The target is D-fructose-6-phosphate amidotransferase from Burkholderia.

Target sequence: MTAYIVFDIDVHDARGYEEYREIGAPTVAEFGGRFLVRGGEAATLEGAWSPRRVVVLEFDSIERAQAWYESDGYRRAREIRERTARTIGIIVQGAAPATTVGERG

Starting minibinder sequence: MLERVLARIAELKRSVSRIDFKSDDVYRRAREEAIRVAREALDQVPESEADEVLSAVDELDTAEFAQYERAKRRRAAR

Here is the predicted structure of the unmutated complex.
């Protein structure tokens, strides 16, 4: 069942962060993932959260998302990201498609 | 300087729709140019303006990947 990774990335060394983008972005597709949101303009609707750079990735499963996050290829990129930005991140289970449930019922 | 940097990235983004990503090599070359442009842009602006540059290059990268994915889907379609 589809899973999502959500990052909120506060970049403090943009030139170093660019290297992360170069190395890290290709690894997403290697694990069957794709970008749904990649630093797009964000507006706060409510609460104290003021996101800087929001990235949303989609993977076929939590297991696949975790495998990507822990892969050797991404680990190298992650080390650069950790030196150049502060990140909050989660993996989130996607909802089941409504049409799948209706077709069975 | 920020305006000129952003204008160059925007021009590159506009040109993406005209690129036929018929092979992985074409996509790799577009990626290499985008990386070069991004590094030059970040070298020309202060850190306080870097978020705007990063957002612009993210939009460029997204456009390139979307065009590449469309080309791949067209090749797979019957």
């Amino acid at each position: 069942m589809t899973a999502y990774i959500v990052f909120d990335i506060d970049v403090h060394d943009a030139r170093g962060y660019e290297e992360y983008r170069e190395i890290g972005a290709p690894t997403v597709a290697e694990f069957g993932g794709r970008f749904l949101v990649r630093g797009g303009e964000a507006a706060t609707l409510e609460g104290a959260w003021s996101p800087r750079r929001v990235v949303v990735l989609e993977f076929d499963s939590i297991e696949r998302a975790q495998a990507w996050y822990e892969s050797d290829g991404y680990r190298r990129a992650r080390e650069i990201r950790e030196r150049t930005a502060r990140t909050i991140g989660i993996i989130v289970q996607g909802a089941a498609p409504a049409t799948t449930v209706g077709e069975r019922g | 300087m920020l305006e000129r940097v952003l204008a160059r990235i925007a021009e590159l983004k506009r040109s993406v729709s005209r690129i036929d990503f018929k092979s992985d090599d074409v996509y790799r070359r577009a990626r290499e140019e985008a990386i070069r442009v991004a590094r030059e842009a970040l070298d020309q602006v202060p850190e306080s303006e870097a978020d705007e540059v990063l957002s612009a290059v993210d939009e460029l990268d997204t456009a390139e990947f979307a065009q590449y994915e469309r080309a791949k889907r067209r090749r797979a379609a019957r």

Every structure and binding outcome described here is computed rather than measured.

## Mutant 1: position 54

Once arginine is in place of the binder's Leu54, predicted affinity is far lower. In the parent sequence, this helix 3 leucine rests against target Val11, Tyr17 and Arg53, and its backbone hydrogen bonds to Arg53. The mutant has no reliable bound pose, plausibly because it puts a positive charge into a largely nonpolar contact beside a target arginine.

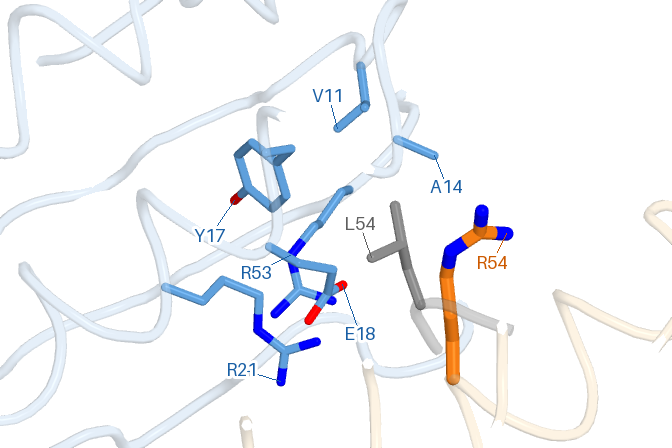
Arginine in place of Leu54 near target Val11, Tyr17 and Arg53, with the old side chain gray, the new one orange and target residues blue. In every panel, a dashed line is a polar contact in that particular model; the text follows the consensus of the predictions, so the two can differ.

## Mutant 2: position 51

The model suggests that serine in place of Asp51, in helix 3, leaves affinity about where it was. The backbone of Asp51 hydrogen bonds to target Arg53, whereas serine makes no lasting contact. Binder Leu54 and Ser55 also lose their hydrogen bonds to Arg53, so these bonds appear dispensable. The parent sequence is retained.

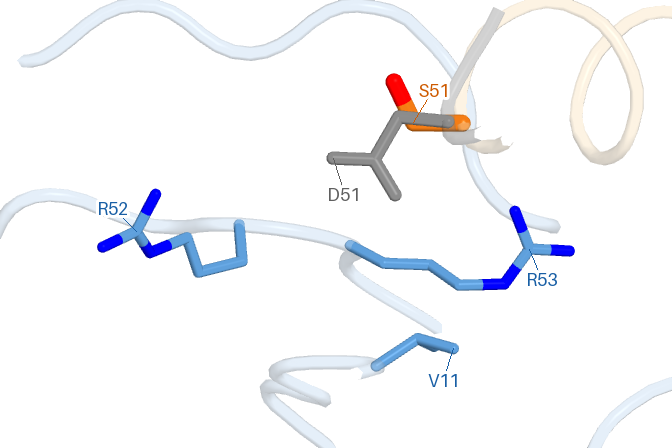
Serine in place of Asp51, with target Val11, Arg52 and Arg53.

## Mutant 3: position 42

Versus the parent sequence, the mutant with methionine in place of Leu42 is predicted to bind far worse. Leu42, in helix 2, lies against Ala14, Arg15 and Glu18 on a target helix. Methionine is also nonpolar, yet the mutant cannot be placed with confidence, which suggests that leucine's shorter, branched shape matters.

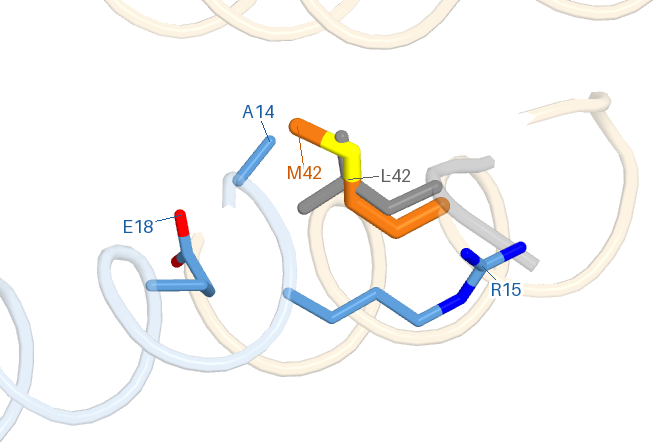
Methionine in place of Leu42, with target Ala14, Arg15 and Glu18.

## Mutant 4: positions 38, 47 and 61

With phenylalanine in place of Ala38, aspartate in place of Glu47 and glutamate in place of Asp61, computed affinity drops sharply. In the parent sequence, Ala38 in helix 2 touches target Glu18. In helix 3, Glu47 hydrogen bonds to the backbone of target Ala14, close to the like charge of Asp13, and Asp61 forms a salt bridge with target Arg21. The mutant's pose is uncertain, and no single mutation can be blamed.

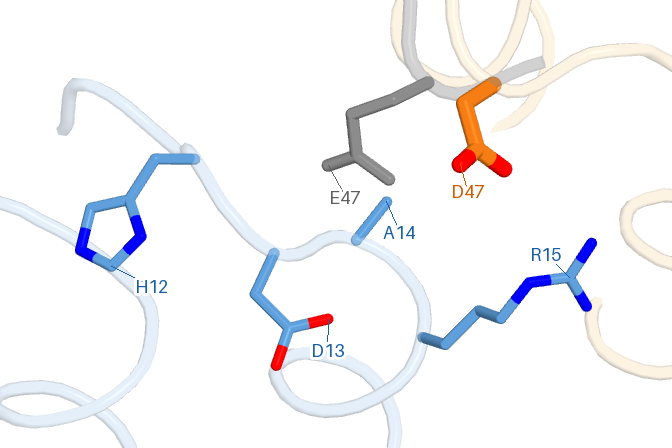
Aspartate in place of Glu47, with target His12, Asp13, Ala14 and Arg15.

## Mutant 5: positions 47, 55 and 61

The model suggests that glutamine in place of Glu47, proline in place of Ser55 and glutamate in place of Asp61 leave affinity lower than before. No dependable pose emerges. Glutamine removes a negative charge near target Asp13, but proline lacks the hydroxyl that bonds to target Arg53 and may distort helix 3. Glutamate lengthens the side chain that pairs with target Arg21. These effects cannot be separated.

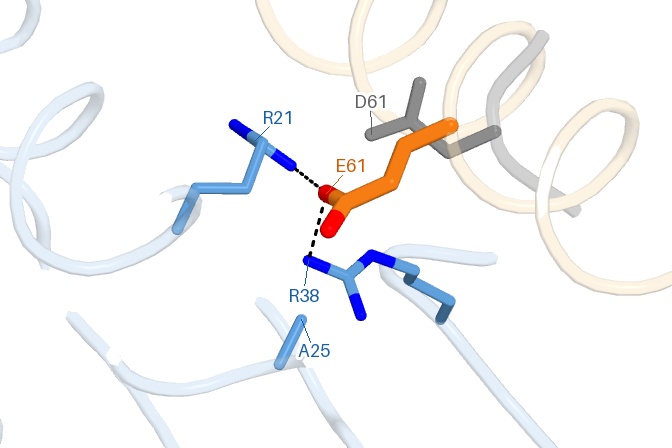
Glutamate in place of Asp61, with target Arg21, Ala25 and Arg38.

## Mutant 6: positions 39, 47 and 55

Compared with the parent sequence, a binder with tyrosine in place of Arg39, leucine in place of Glu47 and threonine in place of Ser55 is expected to bind far worse. Tyrosine cannot keep the salt bridge from helix 2 to target Glu22, and leucine's side chain cannot hydrogen bond to target Ala14. Threonine keeps a hydroxyl but adds a branch. Any of these may contribute, as the mutant's placement is unresolved.

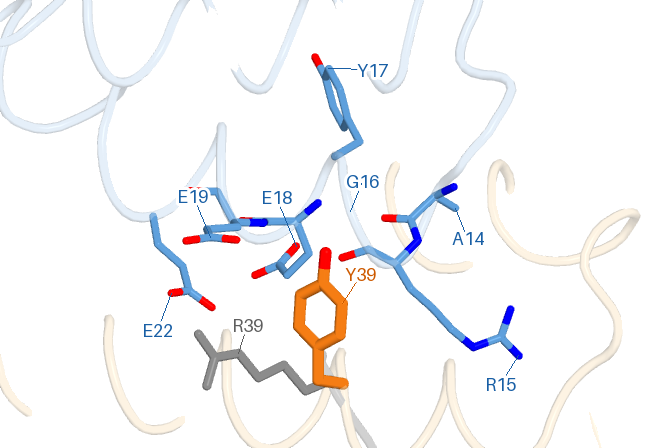
Tyrosine in place of Arg39, overlaid on the parent pose, with target Arg15, Glu18, Glu19 and Glu22.

## Mutant 7: positions 39, 43 and 58

Once the sequence has lysine in place of Arg39, asparagine in place of Asp43 and methionine in place of Asp58, predicted affinity is lower. Asp43 in helix 2 pairs with target Arg15, and Asp58 in helix 3 forms salt bridges with target Arg21, Arg38 and Arg53. Lysine preserves the charge facing target Glu22, so the missing acids are a plausible, though not isolated, reason that no clear pose is found.

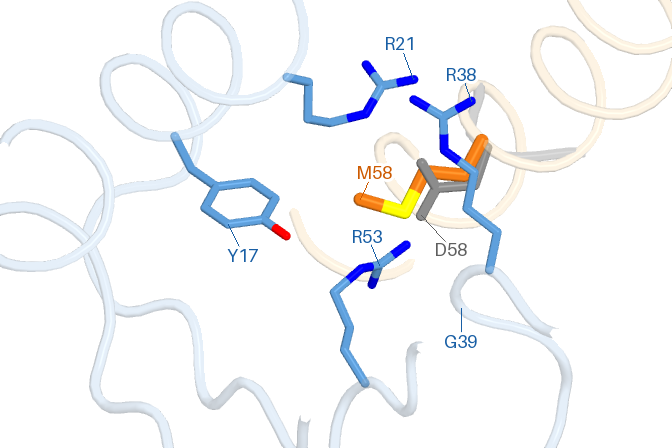
Methionine in place of Asp58, overlaid on the parent pose, with target Tyr17, Arg21, Arg38 and Arg53.

## Mutant 8: position 58

The model suggests that phenylalanine in place of Asp58 leaves affinity far lower than before. The aspartate sits among target Arg21, Arg38 and Arg53, whose clustered positive charge an aromatic ring cannot offset. Lost charge, added bulk or both may explain why the mutant lacks a convincing pose.

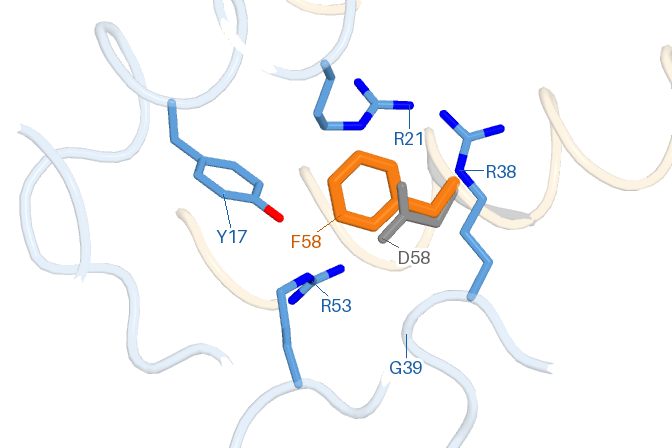
Phenylalanine in place of Asp58, overlaid on the parent pose, with target Tyr17, Arg21, Arg38 and Arg53.

## Mutant 9: positions 45, 47 and 62

Relative to the parent sequence, tryptophan in place of Val45, threonine in place of Glu47 and serine in place of Thr62 give much weaker predicted binding. Val45 lies in a loop without consistent target contact, and Thr62 in helix 3 only grazes target Arg38. Threonine may be too short to keep Glu47's bond to target Ala14, or tryptophan may crowd the loop, but the modelled complex is too uncertain to tell.

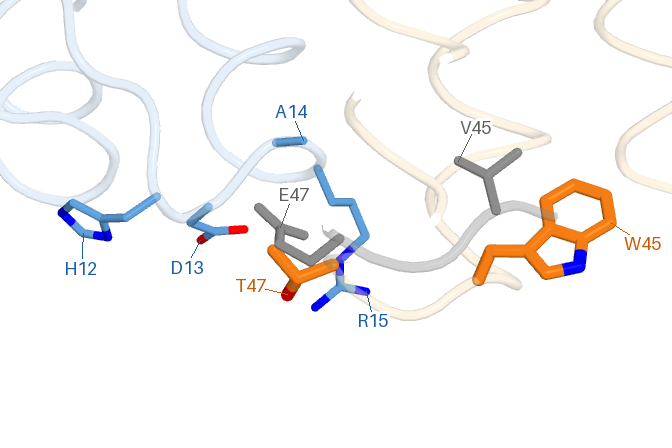
Threonine in place of Glu47 and tryptophan in place of Val45, with target His12 to Arg15.

## Mutant 10: position 38

With arginine in place of Ala38, affinity is expected to be far lower. Alanine sits against target Glu18, and although arginine could in principle pair with that acid, no trustworthy pose results. Repulsion from nearby target Arg21 is one possible reason.

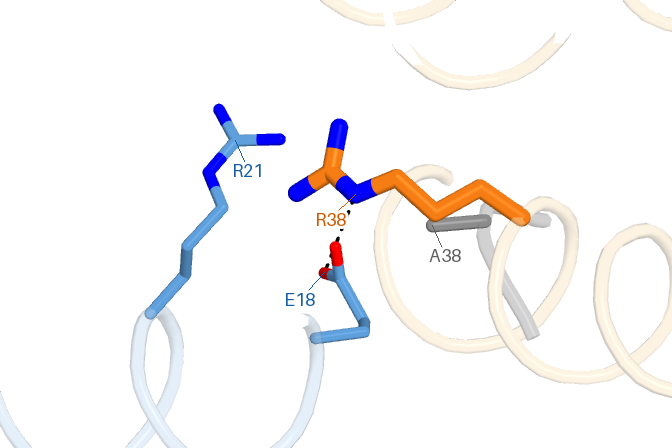
Arginine in place of Ala38, with target Glu18 and Arg21.

## Mutant 11: position 58

According to the model, isoleucine in place of Asp58 leaves affinity much lower than before. Isoleucine cannot form salt bridges with target Arg21, Arg38 and Arg53, and the pose is poorly defined. Aliphatic and aromatic replacements both fare badly, which points to a need for the negative charge.

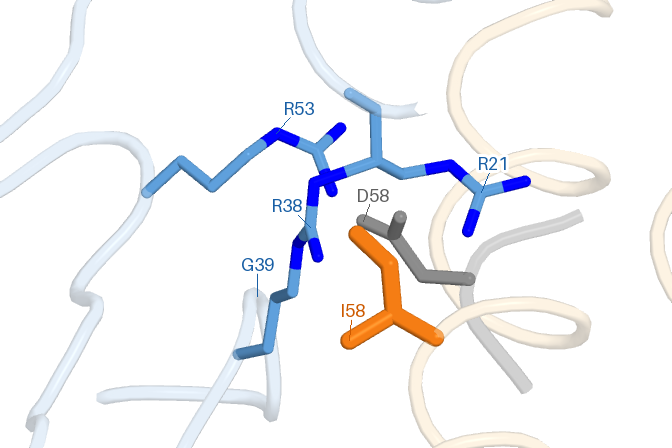
Isoleucine in place of Asp58, with target Arg21, Arg38, Gly39 and Arg53.

## Mutant 12: position 38

Versus the parent sequence, still the starting design, the mutant with tyrosine in place of Ala38 is predicted to bind far better. Tyrosine lies against target Glu18 just as alanine does, so no new partner explains the gain. Its ring may cover more of that side chain without bringing arginine's charge. The similar phenylalanine appears only alongside other mutations, in mutant 4, so the hydroxyl's role is unknown. This mutant becomes the parent sequence.

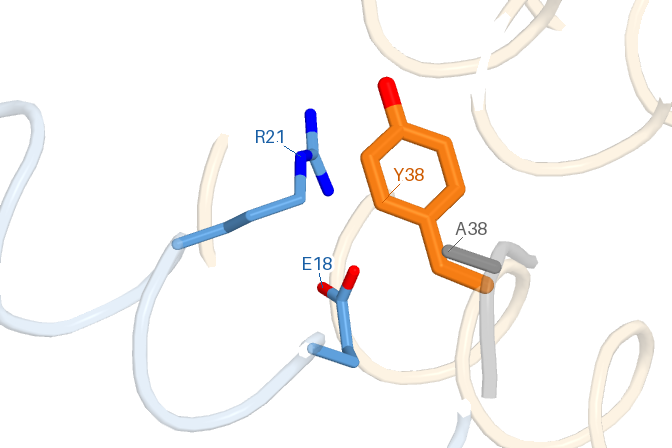
Tyrosine in place of Ala38, with target Glu18 and Arg21.

## Mutant 13: position 55

Once asparagine is in place of Ser55, computed affinity is essentially unchanged. Asparagine keeps the hydrogen bond to target Arg53 and adds another to the backbone of target Gly40, while binder Leu54 loses contact with target Ala14. The gain and loss may cancel, and the mutation is not carried forward.

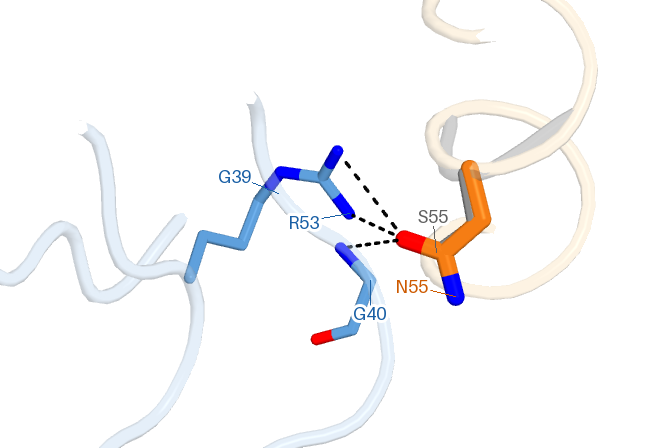
Asparagine in place of Ser55, with target Gly39, Gly40 and Arg53.

## Mutant 14: positions 18, 50 and 65

The model suggests that aspartate in place of the binder's Arg18, glycine in place of Ala50 and tryptophan in place of Phe65 leave affinity far lower. Arg18, in helix 1, has no stable target contact. In helix 3, Ala50 brushes target Ala14 and Phe65 rests on target Ala29. The mutant has no well-defined pose, and these contacts do not explain why. The charge reversal or the flexible glycine might unsettle the binder's own fold.

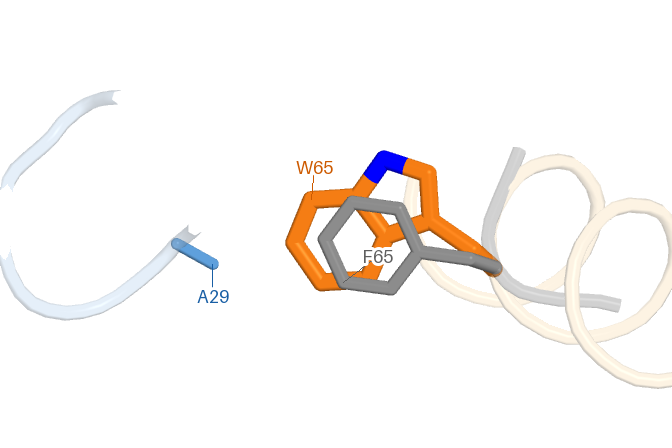
Tryptophan in place of Phe65, overlaid on the parent pose, with target Ala29.

## Mutant 15: positions 35, 57 and 65

Against the parent sequence, a binder with histidine in place of Ile35, alanine in place of Val57 and tryptophan in place of Phe65 is predicted to bind better. In helix 2, histidine keeps isoleucine's contact with target Glu22, and its polar ring adds a hydrogen bond to target Glu18. In helix 3, alanine hardly reaches target Arg21, which valine lies against, and tryptophan keeps the contact with target Ala29.

Elsewhere, binder Asp61 gains packing against target Arg38, Glu47 loses a hydrogen bond to the backbone of target Asp13, and Leu54 loses contact with target Val11 and Ala14. No mutation can be credited alone, although tryptophan is evidently tolerated in this combination. All three enter the parent sequence.

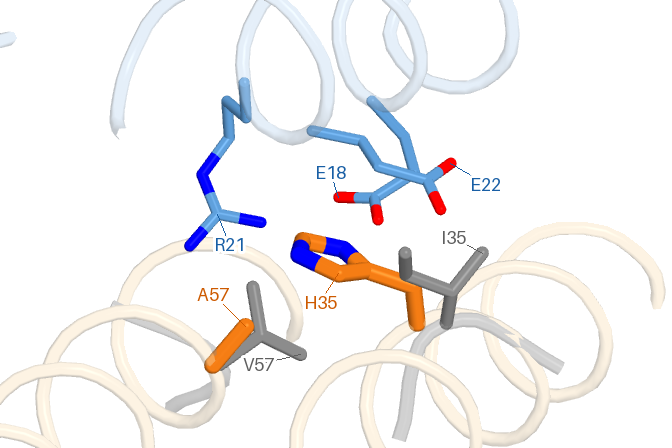
Histidine in place of Ile35 and alanine in place of Val57, with target Glu18, Arg21 and Glu22.

## Mutant 16: position 61

With arginine in place of Asp61, predicted affinity falls steeply. In the parent sequence, Asp61 forms salt bridges with target Arg21 and Arg38. Reversing its charge probably turns attraction into repulsion, and the mutant cannot be positioned reliably.

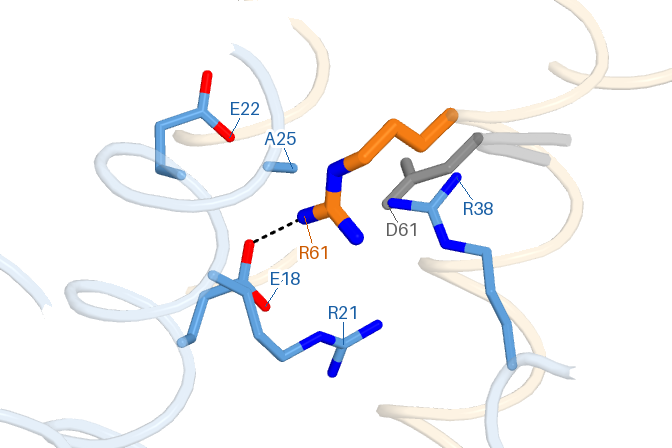
Arginine in place of Asp61, with target Glu18, Arg21, Glu22, Ala25 and Arg38.

## Mutant 17: positions 47, 61 and 62

The model suggests that aspartate in place of Glu47, glutamate in place of Asp61 and aspartate in place of Thr62 leave affinity far lower than before. The shorter Asp47 loses the hydrogen bond to the backbone of target Ala14. Glu61 keeps the salt bridges with target Arg21 and Arg38, and position 62 still only skims Arg38. Binder Arg39 loses both its packing and its like-charge contact with target Arg15. The missing hydrogen bond may contribute to the drop, but its effect is not isolated.

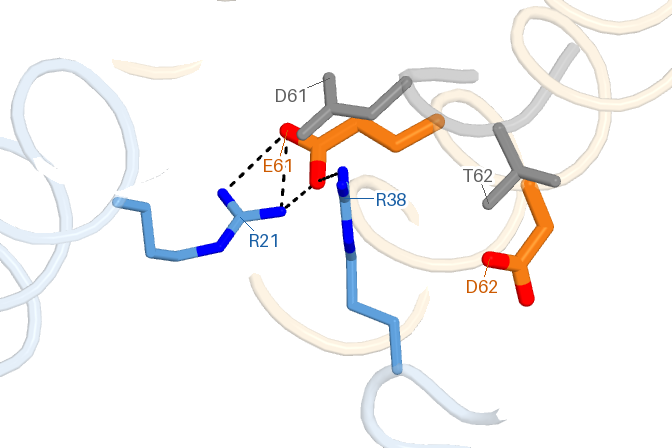
Glutamate in place of Asp61 and aspartate in place of Thr62, with target Arg21 and Arg38.

## Resulting design

The best design is mutant 15, which carries His35, Tyr38, Ala57 and Trp65. Its interface is modelled with confidence, and it is predicted to bind far better than the starting design.

Final sequence: MLERVLARIAELKRSVSRIDFKSDDVYRRAREEAHRVYREALDQVPESEADEVLSAADELDTAEWAQYERAKRRRAAR

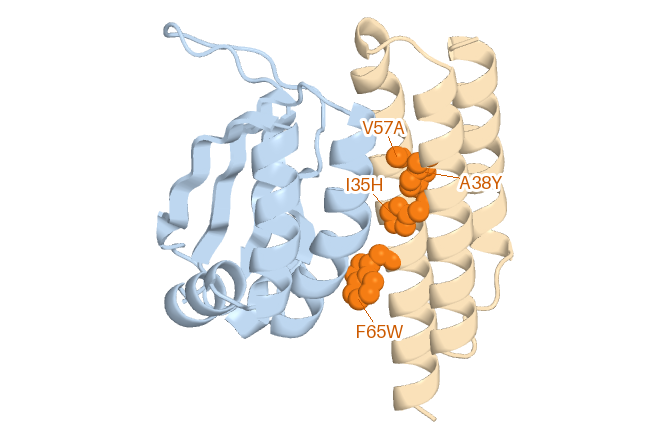
The final complex, with the target pale blue, the binder pale orange and side chains that differ from the start as orange spheres.

## What the predictions favor

The predictions favor acidic side chains on binder helix 3 facing the target's arginines: Asp58 pairs with Arg21 and Arg53, and Asp61 with Arg21 and Arg38. They also favor leucine at binder position 42, against target Ala14, Arg15 and Glu18, and at position 54, against target Tyr17 and Arg53.

The clearest gain comes from tyrosine at position 38, against target Glu18, while His35, Ala57 and Trp65 are favored as a group. The best design also keeps binder Arg39 paired with target Glu22, Asp43 with target Arg15, and Glu47 bonded to the backbone of target Ala14, although none of these is tested alone. Positions 51 and 55 each tolerate a small polar replacement.

The predictions argue against nonpolar residues at position 58, methionine at position 42, and arginine at positions 38, 54 or 61, each of which lies near an arginine of the target.